# Fitting an antibody to a Halobacteriovorax lysozyme inhibitor domain

This site asks a binder to handle several kinds of chemistry at once. Its strands display asparagines, glutamates and a lysine, which need polar partners if they are to give up water, while a tryptophan and a leucine form a greasy patch nearby. The target is a C-type lysozyme inhibitor domain-containing protein from an unclassified Halobacteriovorax, and the binder is an antibody Fv.

Target sequence: MTLLLALVSSISISAREFNCNIKMNGEEVHNTSFKVSAGESIKFADSPSLKFYLKSMKDDKFELQAYDVEKASRTYAIGKVRESGDILNYTLWTRSALIESECLLK

Starting Fv: VH: QVQLQQSGAELVKPGASVKLSCTPSGFTITEHFIQWVKQRPEQGLEWIGRILPFNGYTKYDPKFQGKATITADTSSNTAYLQLSSLTSEDTAVYYCASTSIRKGLGRGFDYWGQGTTVTVSS VL: DIEMTQSPSSLGVSVGEKVTMSCKSSQNLLESSSGRNYLAWYQQKPGQSPKLLIYWASKRESGVPDRFTGTGSGTDFTLTISSVKAEDLAVYYCQQSRKTPYTFGAGTKLELK

Computed backbone of the complex, before any changes:
Amino acid sequence: MTLLLALVSSISISAREFNCNIKMNGEEVHNTSFKVSAGESIKFADSPSLKFYLKSMKDDKFELQAYDVEKASRTYAIGKVRESGDILNYTLWTRSALIESECLLK
Amino acid sequence: QVQLQQSGAELVKPGASVKLSCTPSGFTITEHFIQWVKQRPEQGLEWIGRILPFNGYTKYDPKFQGKATITADTSSNTAYLQLSSLTSEDTAVYYCASTSIRKGLGRGFDYWGQGTTVTVSS
Amino acid sequence: DIEMTQSPSSLGVSVGEKVTMSCKSSQNLLESSSGRNYLAWYQQKPGQSPKLLIYWASKRESGVPDRFTGTGSGTDFTLTISSVKAEDLAVYYCQQSRKTPYTFGAGTKLELK
């Protein structure tokens, strides 16, 4: 119950601001900006069929994930994003669509 | 070496249709967008549209809707441009070009065919 | 539609000269989610198909000599040839891929004098 005080005194992990898009068959269908704190997962796109998340992980790693509601499946890309201008890319090819997402660290 | 081989020159009459082909070597069309571009002698380059051959999805410039039909046959590794109801304004060189899906649409048209001349005359 | 305006329409230059040409778009080509300007430059020599020189406004395509430099962001872009060679005789086109329909500028014709 007292570990929380130590974390407050060593504020070394700040929220990071991202801009993310989603393209379907080459057409941009979503674009948004948001902040992600350490360990946080942000749902940055929400449709009936697909949900997209960006999750902050340890060691400057981030996970860009798509959740397919009908299939109850998750697909993801993981990479290090450290400096302003770094990009994390996600791509999924299916017989019905080409789905792409890019998240840029501001 | 990557090449996009286009079909030969066409001399056609007004009102006819023509179907042009574009066959890459050195890559599989299912890994690319295939783009079609029109060029007239005193006019620049005009984008007609593109196809994503993997799933057949197409996108056209609205001014070519009804004029142009873009298709692909993945078994023959070939994309096609069909032009219907030809008029003198359709006399041009037609290029196919490609954009790698892995590299993304913002990487430009990295490979171009040699062009096919279509001449519409009576 | 995004209009692409190139200037000048033609340039006469001597071998070894520095050449600069302009491309302006009617809309912002910078995509905030990627930090990229969706602007490409193509070279078309007489009787040949276009060849990609520059993508993302400033990145050279593989095999393109480093005398070709793209700069600019947003709506204003420049192609520079630092020391023109005789083989650079061509028309140069800019092209946006930010929004469909993709559009090209009218071109800048480079002529040796």

The structures and outcomes here are all computed, not measured, so whether a swap helps, hurts or maintains binding is a computational prediction. Numbering runs sequentially along each chain, not by an antibody scheme.

Initially, the heavy chain covers target N25, G26, E27, W93 and L98. Light-chain CDR-L1 lies against target N19 to K23 and reaches E102.

## Light-chain S33K

Light-chain S33K is strongly disfavored by the calculation. The serine packs against target N19, C20 and N21 and hydrogen-bonds to both asparagines. With lysine, the Fv has no reliable pose, probably because a long, charged side chain cannot fit so close to the strand.

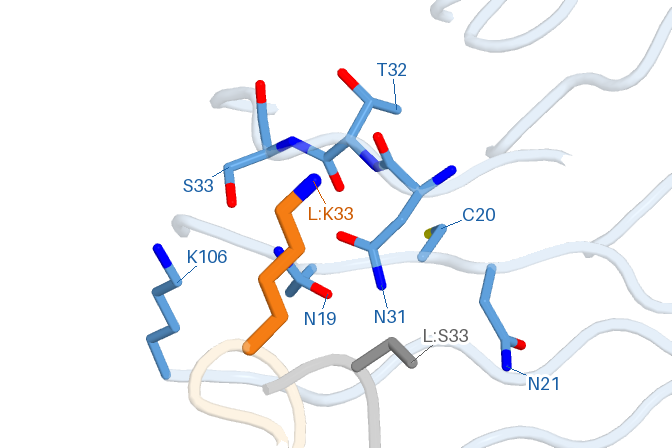
Light-chain S33K overlaid on the earlier pose near target N19, C20 and N21, with the old side chain gray, the new one orange and target residues blue. Only one of the repeated predictions is pictured each time, with dashes for its possible hydrogen bonds; some don't hold up in repeat predictions, and the text doesn't count them.

## Heavy-chain N55L/K59E and light-chain Y38F

The calculation heavily disfavors heavy-chain N55L/K59E with light-chain Y38F, and cannot place the variant confidently. Leucine cannot make the hydrogen bond from CDR-H2 N55 to target N25, and phenylalanine lacks the hydroxyl that CDR-L1 Y38 offers target K23. K59E also puts an acid beside target E27. Any of these could be responsible.

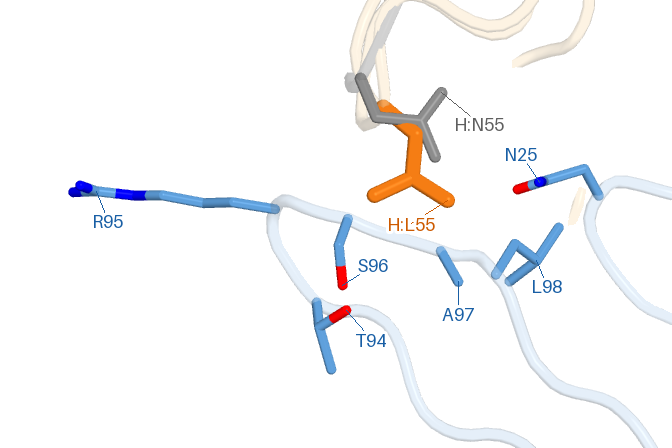
Heavy-chain N55L overlaid on the earlier pose near target N25 and the T94 to L98 stretch.

## Heavy-chain L105K

Heavy-chain L105K, in CDR-H3, is disfavored. Leucine rests on target G26, whereas the lysine variant yields no dependable complex. Despite the glutamates nearby, a positive charge may sit poorly beside target K23.

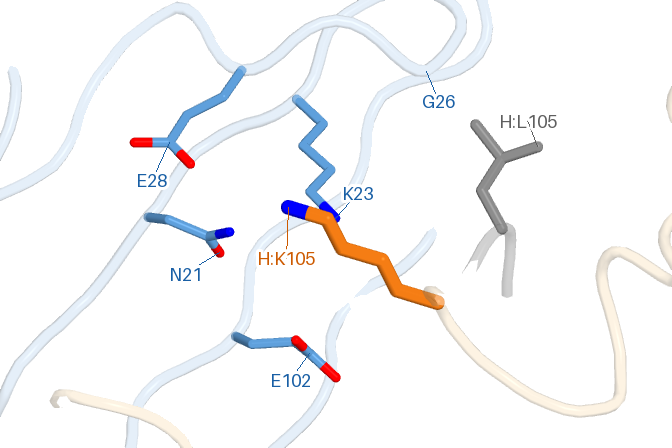
Heavy-chain L105K overlaid on the earlier pose near target K23, G26, E28 and E102.

## Heavy-chain L52P

With heavy-chain L52P, the design is sharply disfavored. The leucine touches target N25 and L98, and its replacement leaves the docking uncertain. Proline has less reach and restricts the backbone, so it may both remove packing and distort CDR-H2.

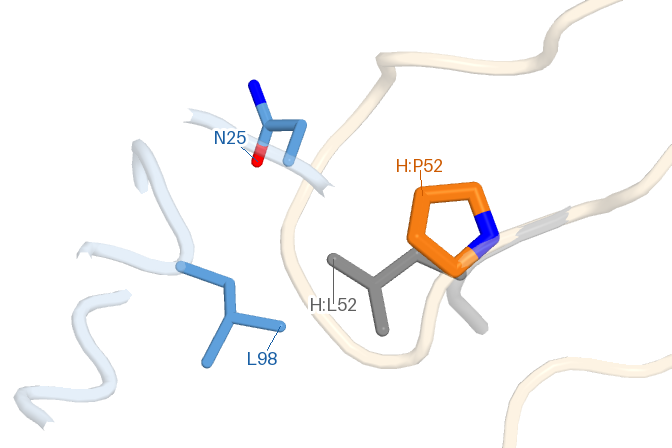
Heavy-chain L52P overlaid on the earlier pose beside target N25 and L98.

## Heavy-chain L105Q and light-chain S32E/S33A

The calculation favors heavy-chain L105Q with light-chain S32E/S33A, making this the running best. Q105 trades leucine's contact with target G26 for a hydrogen bond to K23 and packing on K23 and E102. A neutral amide can accept a bond from lysine without repelling it.

Light-chain E32 packs on target N19 where serine hydrogen-bonded. A33 loses serine's bonds but stays against the strand, its backbone bonding to that of target L104. Meanwhile, light-chain E31 and Y38 give up their polar links to target K23. Credit cannot be divided from this design alone.

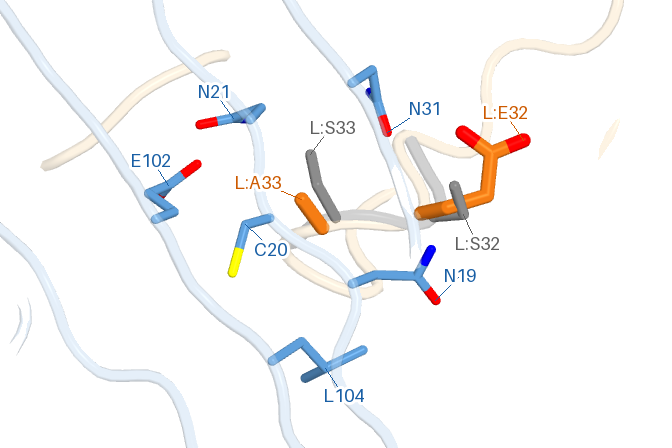
Light-chain S32E/S33A with target N19, C20, N21, N31, E102 and L104.

## Heavy-chain R50K

Heavy-chain R50K is neither favored nor disfavored, so arginine stays. In the running best, this CDR-H2 residue packs on target G26, bonds to its backbone and forms a salt bridge with E27. Lysine keeps only the bridge, while light-chain Y38 and T100 pick up bonds to target K23 and E27. Either cation seems adequate.

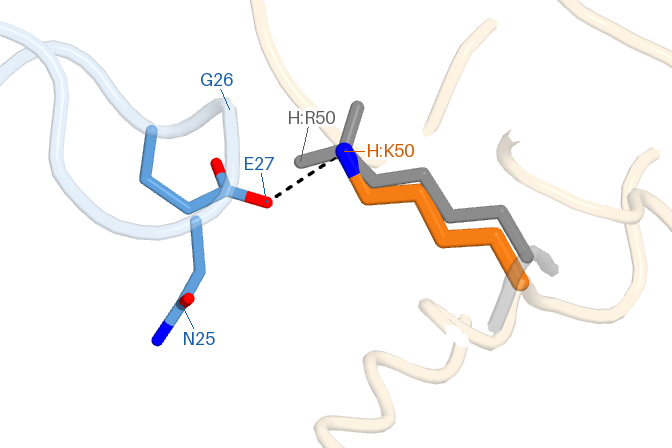
Heavy-chain R50K with target N25, G26 and E27.

## Heavy-chain R50L/F54M/K59R

Heavy-chain R50L/F54M/K59R comes out disfavored. L50 has no lasting contact with the target, although R59 adds its own salt bridge to E27. M54 preserves phenylalanine's packing on target W93 and T94 and also reaches L98. Losing the charge at heavy-chain 50 is a plausible cost, but losing the aromatic ring could matter too.

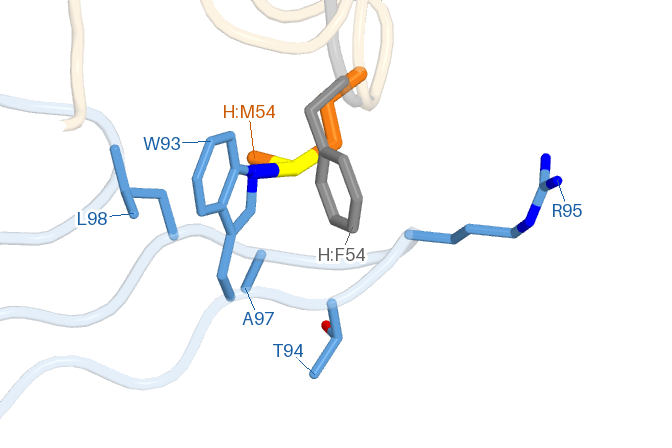
Heavy-chain F54M with target W93, T94, R95, A97 and L98.

## Heavy-chain Q105F and light-chain E32S/A33S

Combining heavy-chain Q105F with light-chain E32S/A33S is disfavored by the calculation. Both serines hydrogen-bond to target N19, and S33 also bonds to N31 and the N21 backbone. F105 packs on target K23, G26 and E100 but cannot replace glutamine's hydrogen bond to K23. A ring against charged groups may be the liability, though that swap is not isolated.

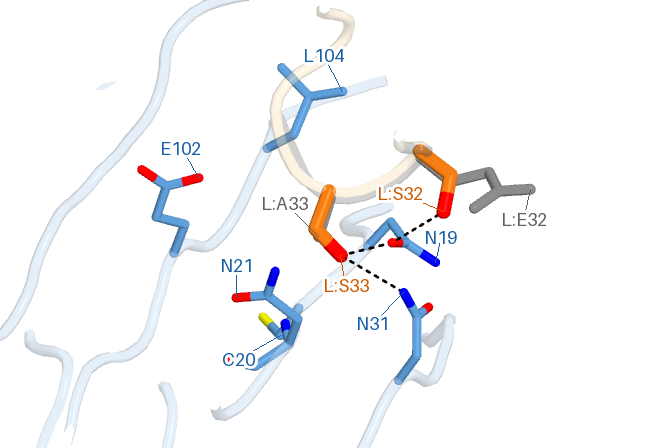
Light-chain E32S/A33S with target N19, C20, N21, N31, E102 and L104.

## Light-chain A33S

Light-chain A33S alone is favored and joins the running best. Alanine's backbone link to target L104 gives way to hydrogen bonds with N19, N31 and the backbone from N19 to N21. Light-chain Y38 also regains its bond to target K23.

Serine apparently suits this spot because it is small enough to fit yet can satisfy the strand's polar groups. This suggests that the earlier S33A was carried by its companion swaps, and that the preceding design's loss came from Q105F, E32S or both.

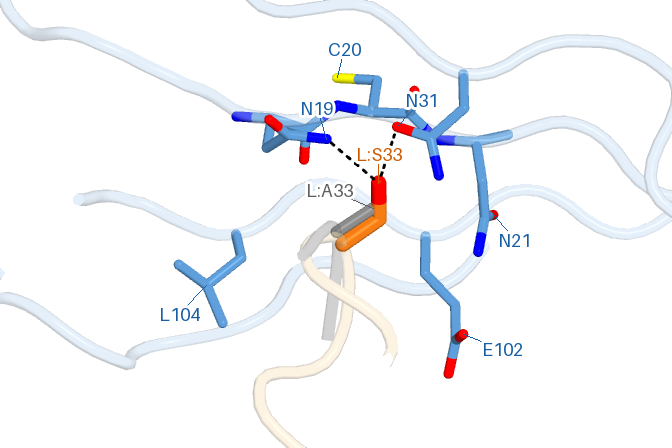
Light-chain A33S with target N19, C20, N21, N31, E102 and L104.

## Heavy-chain N55W and light-chain S34H/T100N

The calculation strongly disfavors heavy-chain N55W with light-chain S34H/T100N, and no convincing pose emerges. Beforehand, N55 hydrogen-bonds to target N25, S34 only grazes I87, E102 and L104, and T100 just brushes E27. Tryptophan may crowd the space by N25, but both light-chain swaps add bulk too, so the cause is unresolved.

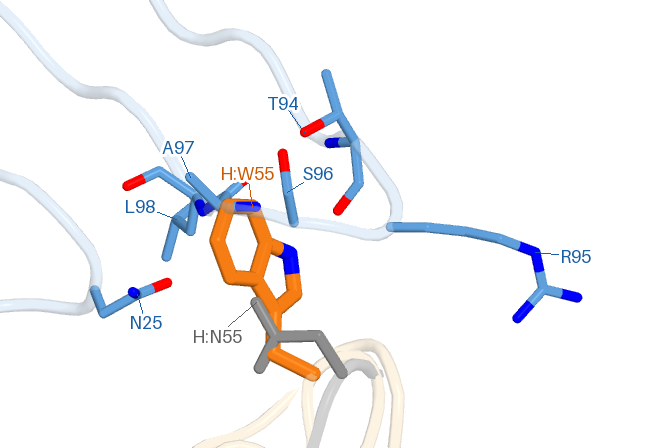
Heavy-chain N55W overlaid on the earlier pose near target N25 and the T94 to L98 stretch.

## Light-chain E32Y

Light-chain E32Y is favored by the calculation and is carried forward. The glutamate by now hardly reaches target N19 and L104, whereas tyrosine packs on N19, perhaps because a flat ring covers an amide well.

The heavy-chain contacts shift too: N55 gains packing and a backbone hydrogen bond at target S96, while F33 and L52 lose L98. The gain may therefore not be purely local.

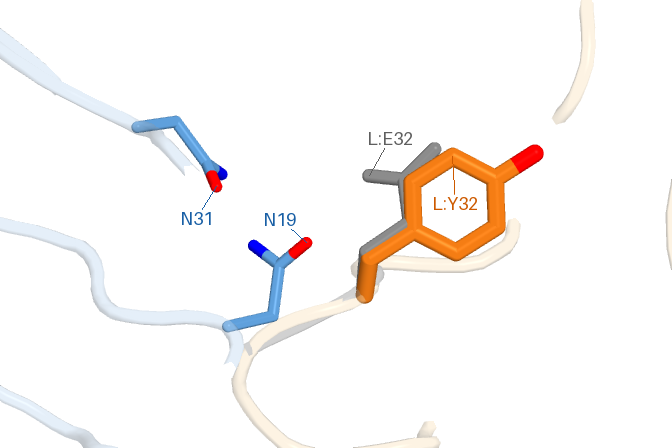
Light-chain E32Y with target N19 and N31.

## Heavy-chain Q105L

Reverting with heavy-chain Q105L is disfavored. Glutamine now hydrogen-bonds to target K23 and E100, while leucine merely rests on G26. Light-chain E31 recovers a salt bridge to target K23 but loses its bonds to N21 and N31. This single swap supports glutamine's own contribution, probably as an amide that accepts from lysine and donates to glutamate.

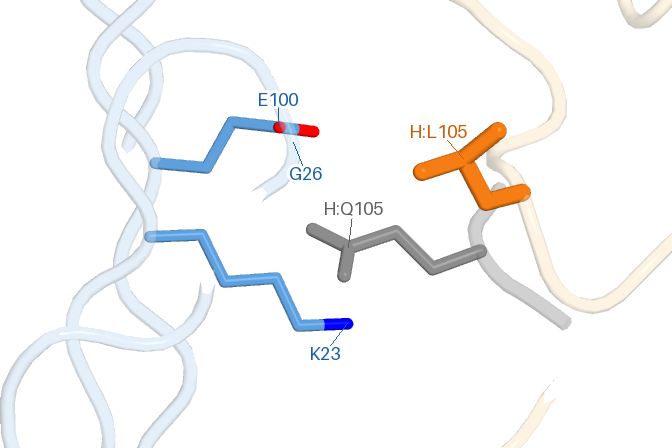
Heavy-chain Q105L with target K23, G26 and E100.

## Heavy-chain K59R

The calculation is indifferent to heavy-chain K59R, and lysine is retained. K59 at this stage both packs on target E27 and forms a salt bridge with it, and arginine keeps the bridge. That points toward R50L or F54M as the cost in the earlier triple swap, although the background differs.

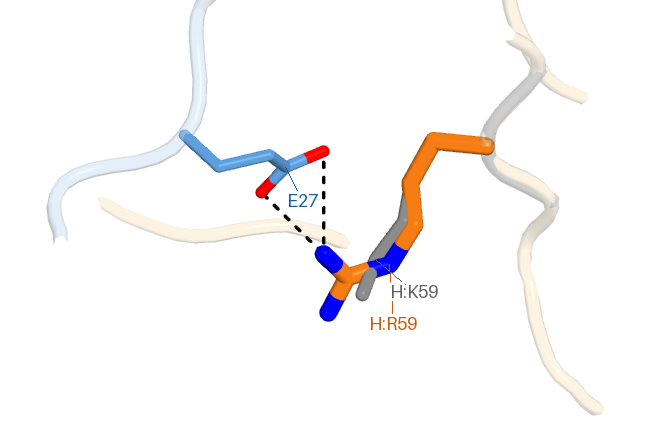
Heavy-chain K59R with target E27.

## Light-chain Y102L

Light-chain Y102L, in CDR-L3, is disfavored. Neither side chain touches the target consistently, so direct contacts do not explain the result. Heavy-chain F54 loses target A97 and L98, and N55 loses its bond to S96, while F33 and L52 regain L98. The tyrosine may help position the binding loops.

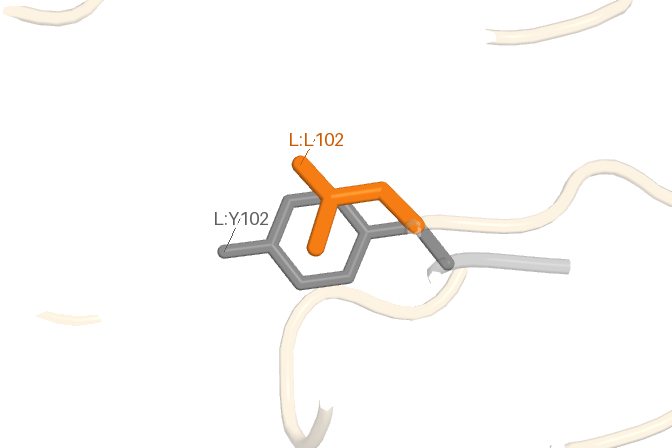
Light-chain Y102L, with no target residue near enough to be shown.

## What this target wants

The overall best is the design produced by light-chain E32Y, which differs from the start by heavy-chain L105Q and light-chain S32Y. The calculation strongly favors it over the start and models its interface with confidence.

Final Fv: VH: QVQLQQSGAELVKPGASVKLSCTPSGFTITEHFIQWVKQRPEQGLEWIGRILPFNGYTKYDPKFQGKATITADTSSNTAYLQLSSLTSEDTAVYYCASTSIRKGQGRGFDYWGQGTTVTVSS VL: DIEMTQSPSSLGVSVGEKVTMSCKSSQNLLEYSSGRNYLAWYQQKPGQSPKLLIYWASKRESGVPDRFTGTGSGTDFTLTISSVKAEDLAVYYCQQSRKTPYTFGAGTKLELK

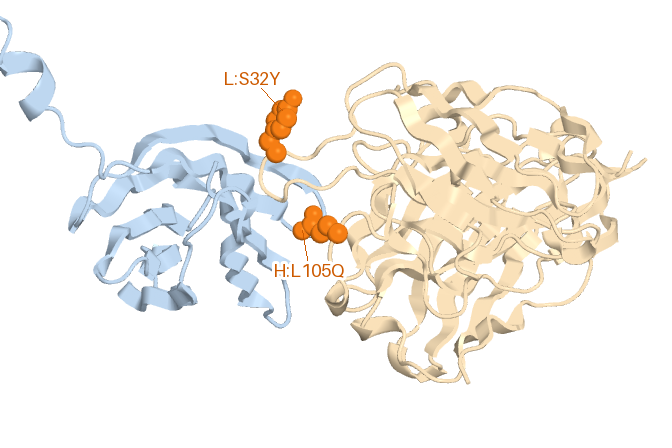
The final complex, with the target pale blue, the Fv pale orange, and the side chains from heavy-chain L105Q and light-chain S32Y as orange spheres.

Along the target's N19 to N21 strand, the predictions favor a small hydroxyl side chain at light-chain 33, with tyrosine beside it at 32. Between target K23 and E100, they favor a neutral donor and acceptor, glutamine, at heavy-chain 105. Target E27 is served about equally by lysine or arginine at heavy-chain 50 and 59.

Heavy-chain F54 and I101 cover target W93 and L98, heavy-chain N55 bonds to N25 and S96, and light-chain Y38 bonds to K23. None of these is swapped alone, so keeping them is cautious rather than proven necessary.

The predictions argue against lysine at light-chain 33, lysine or leucine at heavy-chain 105, proline in place of heavy-chain L52, and leucine in place of light-chain Y102, even though that tyrosine makes no steady contact with the target.